Minibinder variants against a Clostridiaceae transcriptional repressor

The surface that the binder covered on this transcriptional repressor from a Clostridiaceae bacterium combined helices, strands and a short loop. Its helices presented hydrophobic side chains alongside polar and charged ones. The binder was a 65-residue minibinder with three helices. All structures and binding changes described here are computational predictions, not experimental observations.

Target sequence: MTDGYKTQQKTELMSYLETMKGKHVTVNQIIDHFSEIGVQIGVTTIYRQLNKLVDTGHVKKYFIDEISGSCFEFVGKDHEISISDHFHLKCEICDKLIHFECREVLELQKHVKAEHDFTIDPVRTVFYGICKKCLDSKEKKSD

Starting binder: NELIEDIRDLLAGLPDINPRAARRYREELRRQRHDERAVRRIYGEVLSALEAELRRSAAHAAANQ

Predicted complex (target, then binder):
């Protein structure tokens, strides 16, 4: 019974996160979902399961702000995704999180795997920098 | 041991919202991890703090609708 109980909570959490793929989900939204379907789950269990999913690369955690806290995005981790041209960029000025596709990053992954014996996890890899909009704003002041 | 891991999982939620509280609880847990009564008290306090932050976040989201 305990194993079936844990399996139901884990399965339903994964199912909900999968339906929300590409969207950011908060812990409060997870709580509301479980309430709506009549499945009991505690806050401690939600964080335990989310942290495991983050640690294994299935879920990414993002900081929104001090009031809203963090959100989570299901990104999945399977054999095909570990060699991927999909990444996230984060602007350090405006904090925008950008999902992008780039074939050169796929080639970088192949190179690092082949030459450095390391498999990059592209969905857990975020490139920090400055978006063009923010960079253009700074350059208008220099001339 | 299992309770200590639950505290750590809950504390992973606090640093983004209330990093001073999270740091304080981590230090307190480190000092008192061998005292079962203290660990249970810390668990209750961390859980309550996190639930309060979740309620505050929900109220903010509702106000933005």
């Amino acid at each position: 019974m305990t194993d079936g109980y844990k399996t139901q909570q884990k399965t339903e959490l994964m199912s909900y996160l999968e339906t929300m793929k590409g969207k950011h989900v908060t812990v409060n939204q997870i709580i509301d979902h479980f309430s709506e379907i009549g499945v009991q789950i505690g806050v401690t269990t939600i964080y335990r399961q989310l942290n495991k999913l983050v640690d294994t690369g299935h879920v990414k955690k993002y900081f929104i702000d001090e009031i809203s806290g963090s959100c989570f995005e299901f990104v999945g981790k399977d054999h095909e995704i570990s060699i991927s041209d999909h990444f996230h960029l984060k602007c350090e000025i405006c904090d925008k999180l950008i999902h992008f596709e780039c074939r050169e990053v796929l080639e970088l992954q192949k190179h690092v795997k082949a030459e450095h014996d390391f498999t990059i996890d592209p969905v857990r890899t975020v490139f920090y920098g400055i978006c063009k909009k923010c960079l253009d704003s700074k350059e208008k002041k220099s001339d | 041991n299992e309770l200590i891991e639950d505290i750590r999982d809950l504390l992973a939620g606090l640093p983004d919202i209330n990093p001073r509280a999270a740091r304080r609880y981590r230090e307190e847990l480190r000092r008192q991890r061998h005292d079962e009564r203290a660990v249970r008290r810390i668990y209750g306090e961390v859980l309550s703090a996190l639930e309060a932050e979740l309620r505050r976040s929900a109220a903010h989201a509702a106000a933005n609708q």

The binder's first helix reached from target Val43, Thr44, Arg48 and Asn51 to the strands bearing Lys61, Phe63, Gly69 and Ser70. Its third helix met target Val27, Asn28, Val43, Thr44, Tyr47 and the loop residue Ile67. Each trial was built on the baseline, the best design up to that point, and judged against it.

1. The binder was altered by Ala12 to Gly and Asp16 to Trp, both in helix 1. Its predicted grip was thereby greatly loosened, and the pair was dropped. Ala12 had made a backbone hydrogen bond to target Lys61, while Asp16 had formed a salt bridge with that lysine, rested against target Phe63 and hydrogen-bonded to target Ser70. The variant could not be placed reliably. Lost charge, added bulk and glycine's tendency to loosen helices were all possible causes.

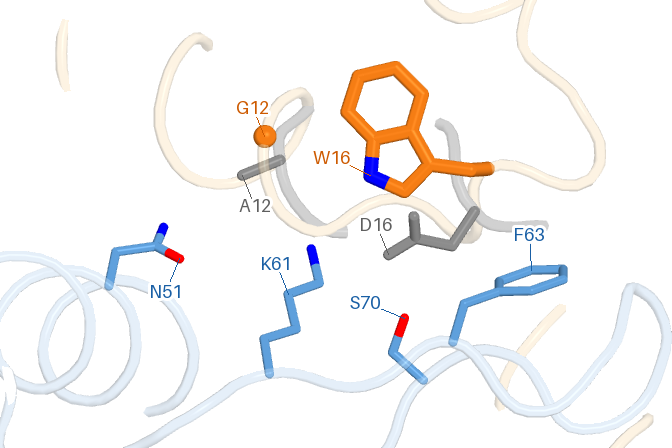
Asp16 to Trp and Ala12 to Gly are overlaid on the earlier pose, with old side chains gray, new ones orange, and target Asn51, Lys61, Phe63 and Ser70 blue. Dashes in these pictures mark polar contacts in a single prediction; some don't hold up in repeat predictions, and the text doesn't count them.

2. Computationally, the binder carrying Ala12 to Arg in helix 1 and Leu50 to Val in helix 3 bound more favorably than the baseline, and replaced it. Arg12 kept the backbone bond to target Lys61, lay against target Asn51 and reached target Asp55 for a salt bridge. Val50 still met target Tyr47 but no longer Val43. The new charge pair was the likelier source of the gain, although neither substitution was tested alone.

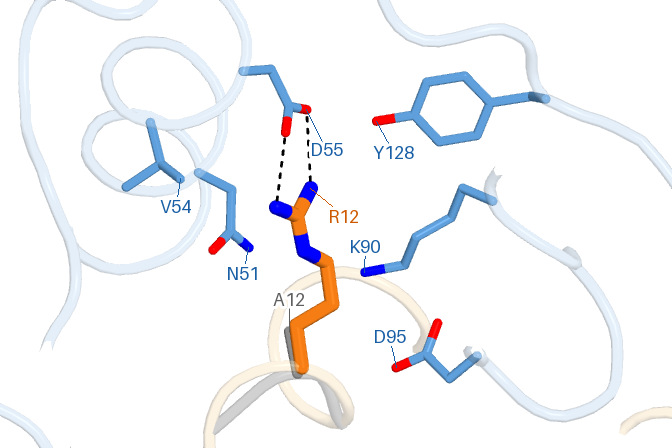
Ala12 to Arg is shown with target residues including Asn51, Val54 and Asp55.

3. Here is the takeaway for Asp9 to Gly in helix 1 with Ser57 to Tyr in helix 3: predicted binding deteriorated, and neither was kept. Gly9 retained the backbone bond to target Asn51 but lost the side-chain bond to it and the contact with target Arg48. Tyr57 lay along target Ile67, Ser68 and Gly69, where serine had only skimmed the surface. Binder Leu10 and Arg56 also gained contacts, so the losses at position 9 may have outweighed the additions.

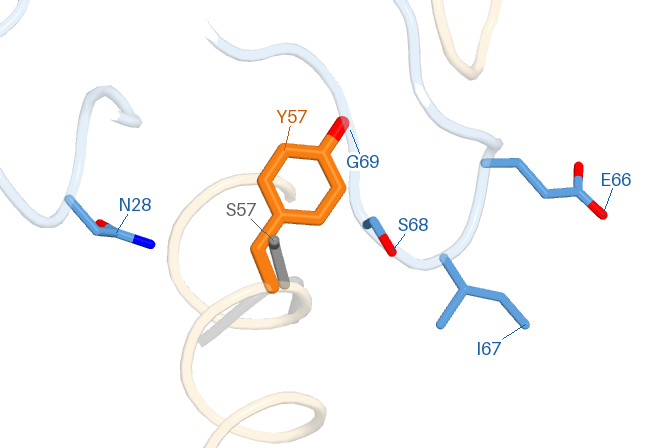
Ser57 to Tyr is shown beside target Asn28 and the stretch from Glu66 to Gly69.

4. Helix 3 was altered by Leu47 to Glu and Glu51 to Ile. The modelled grip stayed about as it was, and the baseline stood. Leu47 had leaned on target Val43, whereas Glu47 only brushed target Thr44. Position 51 grazed target Val43 with either side chain. The leucine contact thus seemed dispensable, at least in this pairing.

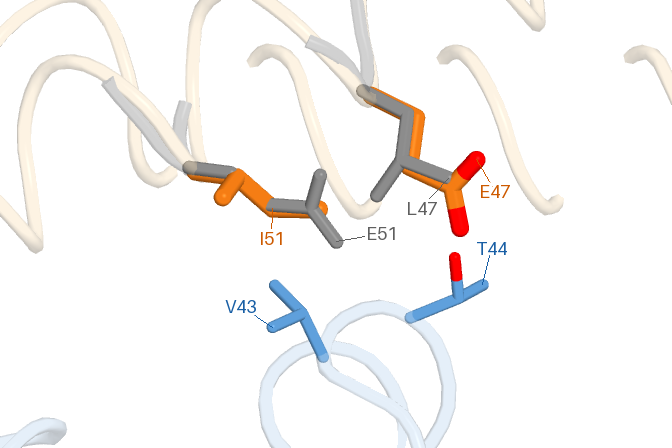
Leu47 to Glu and Glu51 to Ile are shown with target Val43 and Thr44.

5. Computationally, the binder carrying Ser57 to Thr bound comparably to the baseline and was not adopted. Threonine turned a glancing contact with target Asn28 into a hydrogen bond, and binder Arg56 bonded to the backbone of target Glu66. Surface hydrogen bonds compete with water, which may be why these brought no clear benefit.

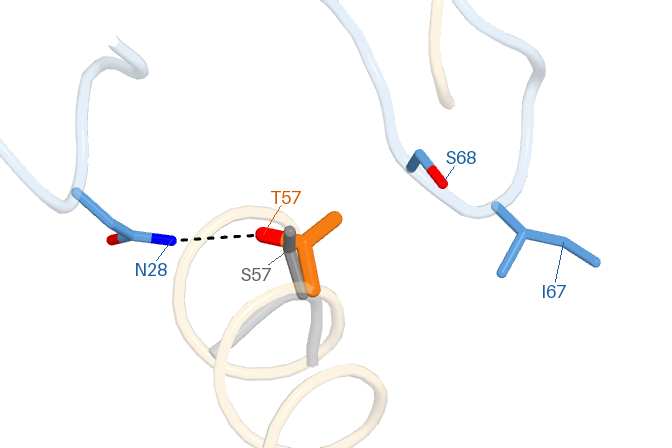
Ser57 to Thr is shown near target Asn28, Ile67 and Ser68.

6. For Val50 to Ile with Leu54 to Val, both in helix 3, the takeaway was that predicted binding deteriorated sharply. The pair was discarded. Val50 had touched target Tyr47, and Leu54 had nestled among target Val27, Asn28 and Val43, with a backbone hydrogen bond to Asn28. No dependable structure emerged for the variant, so poor filling of that patch by the shorter Val54 was only a conjecture.

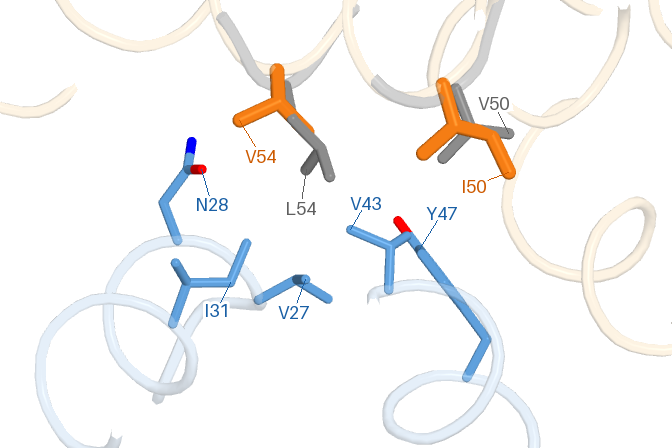
Leu54 to Val and Val50 to Ile are overlaid on the earlier pose, with target Val27, Asn28, Ile31, Val43 and Tyr47.

7. The binder was altered by Leu54 to Ile alone. Its predicted grip was thereby loosened, so leucine stayed. Isoleucine still contacted target Val27, Asn28 and Val43, but the backbone bond to Asn28 disappeared. Because these side chains are the same size, the result pointed to shape: branching next to the backbone may have disturbed the seating of the helix.

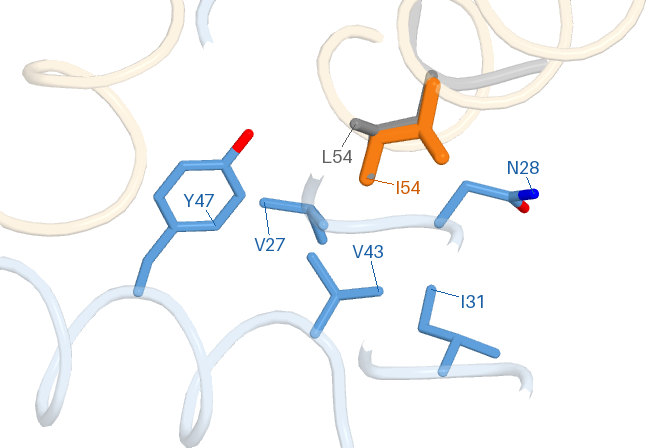
Leu54 to Ile is shown among target Val27, Asn28, Ile31, Val43 and Tyr47.

8. Computationally, the binder carrying Ile17 to Phe in helix 1 bound more favorably and became the baseline. In the preceding baseline, Ile17 had only grazed target Asp65, Glu66 and Gly69. Phenylalanine settled against that glycine. Having no side chain, glycine leaves the backbone exposed, and a flat ring probably covered it well.

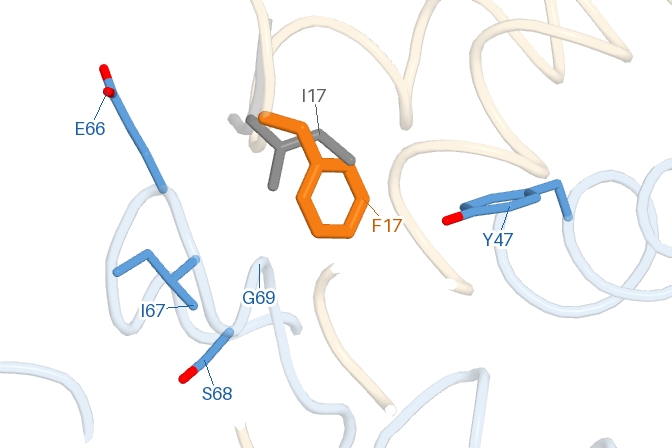
Ile17 to Phe is shown with target Tyr47 and the stretch from Glu66 to Gly69.

9. The takeaway for Phe17 to Leu was that predicted binding deteriorated, and phenylalanine was retained. Both residues lay against target Gly69, so the contacts alone did not explain the difference. Together with trial 8, the result suggested that the broad ring offered something beyond hydrophobicity.

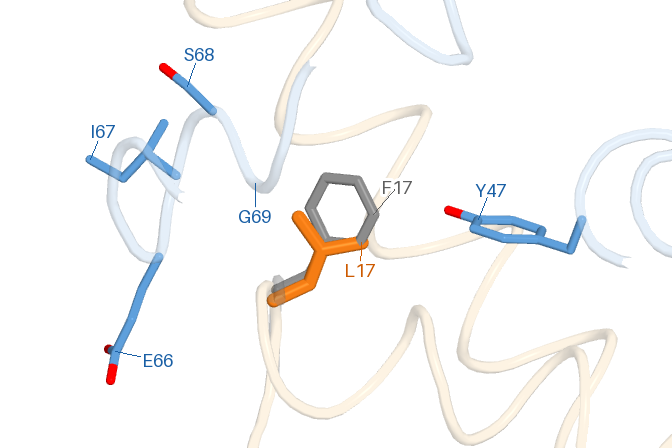
Phe17 to Leu is shown beside target Tyr47, Glu66, Ile67, Ser68 and Gly69.

10. The binder was altered by Phe17 to Asn and Leu54 to Arg. Its modelled grip became far looser, and the baseline stood. Asn17 left target Gly69 for Phe63 and Glu66, hydrogen-bonding to the latter. Arg54 added a bond to target Asn28 and touched Ile31, but abandoned Val27 and Val43. Binder Leu10 also lost target Val43, and binder Asp16 lost target Gly69 and Ser70. The new polar bonds apparently could not replace the lost hydrophobic fit.

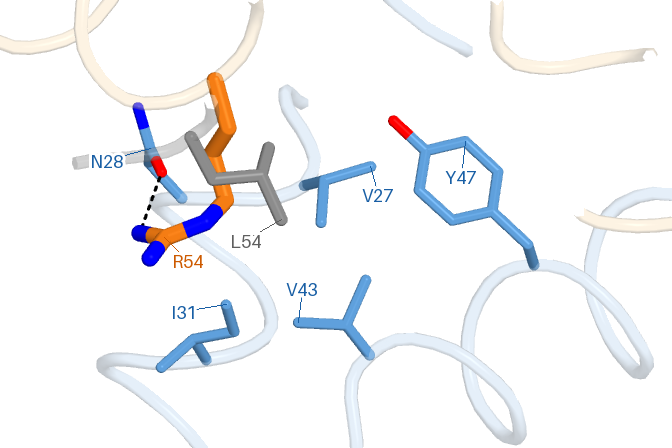
Leu54 to Arg is shown with target Val27, Asn28, Ile31, Val43 and Tyr47.

11. Computationally, the binder carrying Asp9 to Glu and Gly13 to Ile in helix 1 bound less favorably than the baseline and was set aside. Glu9 preserved aspartate's contacts with target Arg48 and Asn51. Ile13 pressed against target Tyr47, which glycine had scarcely reached, while binder Leu10 lost target Val43. Bulk at position 13 may have nudged the helix away, though a cost from the longer glutamate could not be excluded.

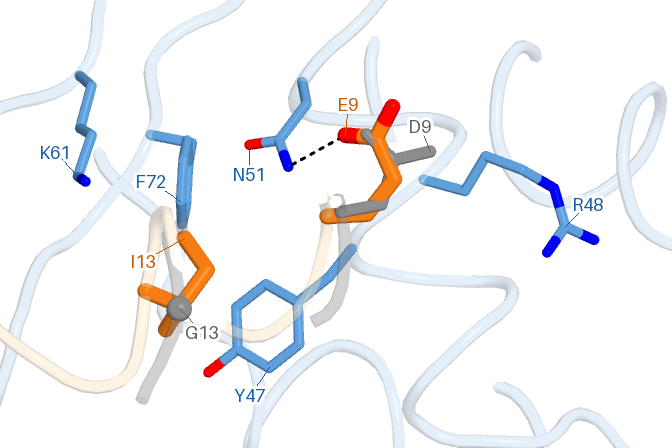
Asp9 to Glu and Gly13 to Ile are shown with target Tyr47, Arg48, Asn51, Lys61 and Phe72.

12. Here is the takeaway for Asp9 to Pro with Phe17 to Arg: predicted binding deteriorated severely, and both were rejected. Pro9 touched target Tyr47 and Arg48 and kept the backbone bond to Asn51, but could not supply the side-chain bond. Arg17 gave up target Gly69 and merely skimmed Glu66 and Ile67. Either loss could have mattered, and proline may also have strained helix 1.

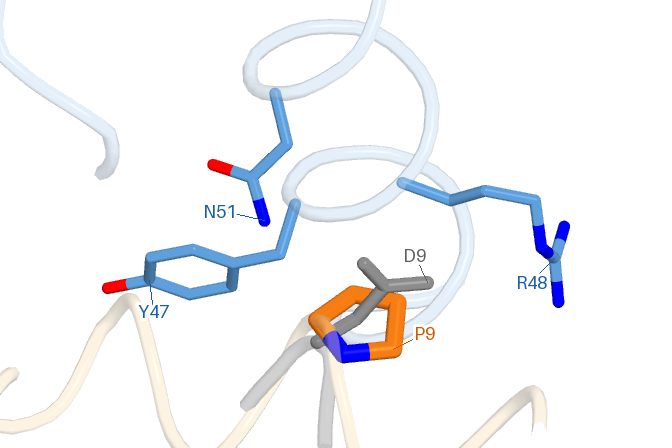
Asp9 to Pro is shown beside target Tyr47, Arg48 and Asn51.

13. The binder was altered by Pro15 to Glu in helix 1 and Val50 to Leu in helix 3. Its predicted grip was thereby tightened, and this became the baseline. Leu50 spanned target Val43 and Tyr47, where valine had reached only the tyrosine, and binder Phe17 gained contact with target Ile67. Position 15 made no lasting target contact in either form, but removing proline may have steadied the helix. The two effects were not separated.

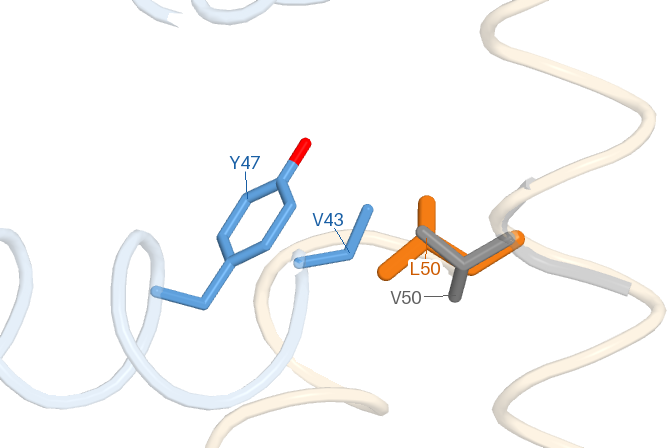
Val50 to Leu is shown with target Val43 and Tyr47.

14. Computationally, the binder carrying Ser57 to Asn bound comparably to the baseline, so serine stayed. In this baseline Ser57 hydrogen-bonded to the backbone of target Ile67. Asparagine kept that bond and added others to target Asn28 and the Ser68 backbone, but binder Phe17 lost contact with target Ile67 and Ser68. The gains and losses may have cancelled.

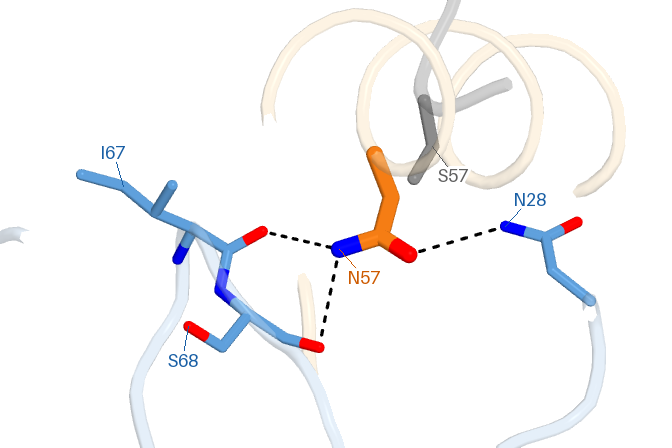
Ser57 to Asn is shown near target Asn28, Ile67 and Ser68.

15. For Pro19 to Ser in helix 2 with Glu51 to Gln in helix 3, the takeaway was that predicted binding held steady. Neither was carried forward. Position 19 only brushed target Glu66 before and after. Glu51 had rested on target Val43, and glutamine touched it more lightly, suggesting that this contact contributed little.

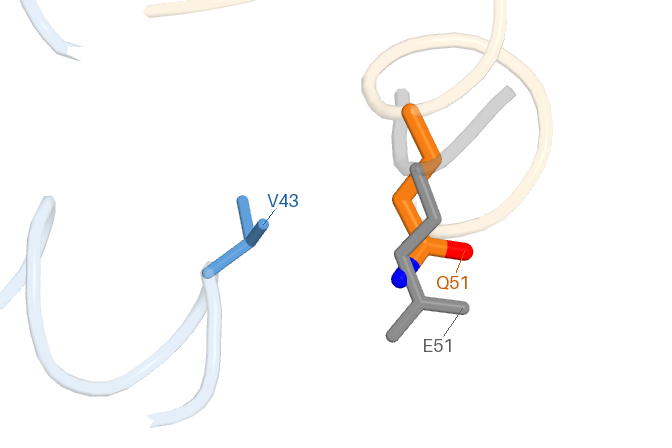
Glu51 to Gln is shown beside target Val43.

16. The binder was altered by Asn64 to Ser, at the end of helix 3. Its modelled grip stayed much as it was, and the baseline was unchanged. Asparagine had no persistent partner, whereas serine hydrogen-bonded to the backbone of target Cys94. Helix ends often fray, which may have limited the value of that bond.

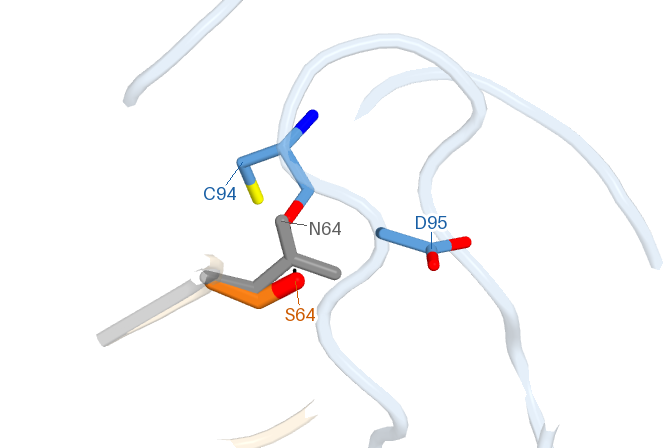
Asn64 to Ser is shown with target Cys94 and Asp95.

17. Computationally, the binder carrying Asp6 to Arg in helix 1 and Leu54 to Val in helix 3 bound less favorably than the baseline and was dropped. Asp6 had formed a salt bridge with target Arg48, whereas Arg6 brought positive charge near both that arginine and target Lys6. Binder Glu2 and Asp9 paired with target Arg48 instead. Val54 kept its backbone bond and its contact with target Val27, but no longer fitted against Asn28 or Val43. Repulsion and reduced packing were both plausible causes.

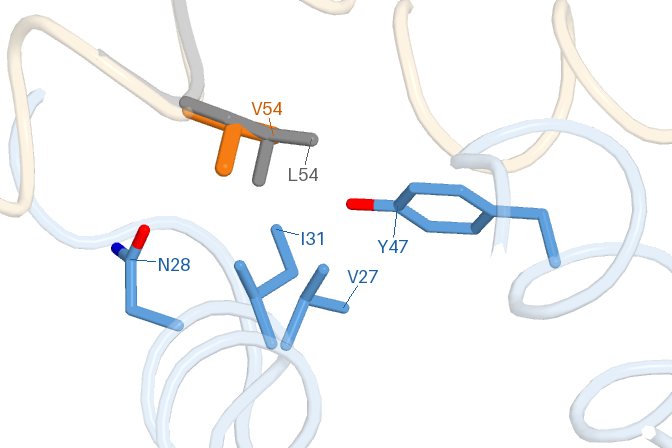
Leu54 to Val is shown among target Val27, Asn28, Ile31 and Tyr47.

18. Here is the takeaway for Glu27 to Arg in helix 2 with Gly44 to Ala in helix 3: predicted binding held steady, and the baseline remained. Neither binder position engaged the target consistently before or after substitution, which probably explained the lack of effect.

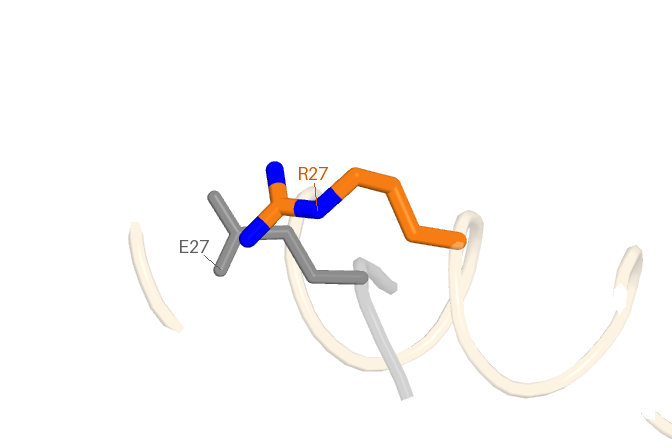
Glu27 to Arg is shown with no target residue close enough to be drawn.

The best design overall came from trial 13 and was predicted to bind far better than the start, with a confidently modelled interface. It carried Ala12 to Arg, Pro15 to Glu and Ile17 to Phe, while position 50 had returned to leucine.

Final binder: NELIEDIRDLLRGLEDFNPRAARRYREELRRQRHDERAVRRIYGEVLSALEAELRRSAAHAAANQ

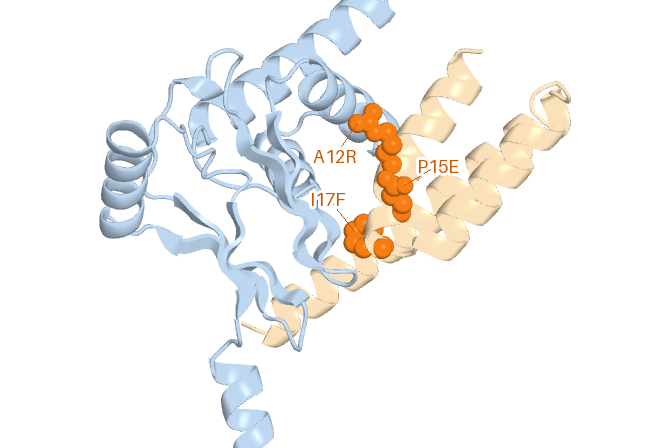
The final complex is shown with the target pale blue, the binder pale orange and the side chains that differ from the start as orange spheres.

On binder helix 1, the predictions favored side chains complementary to the target's polar groups: Asp6 facing target Arg48, Asp9 facing Asn51, Arg12 facing Asp55 and Asp16 facing Lys61, although each was varied only alongside another substitution. Binder Leu10, never varied, covered target Val43 and Thr44. The clearest preferences were for an aromatic Phe17 over target Gly69 and, on helix 3, for Leu54 against target Val27, Asn28 and Val43. Binder Leu50, spanning target Val43 and Tyr47, was favored together with glutamate in place of Pro15.

The predictions argued against aliphatic or polar replacements for binder Phe17, and against isoleucine, valine or arginine at position 54. Paired substitutions also cast doubt on positive charge at binder position 6, glycine or proline at 9, glycine at 12 and bulk at 13 or 16. Extra hydrogen bonds from positions 57 and 64 brought no clear predicted gain, so the modelled target seemed to reward matched charges and well-shaped hydrophobic side chains more than additional polar contacts at the rim.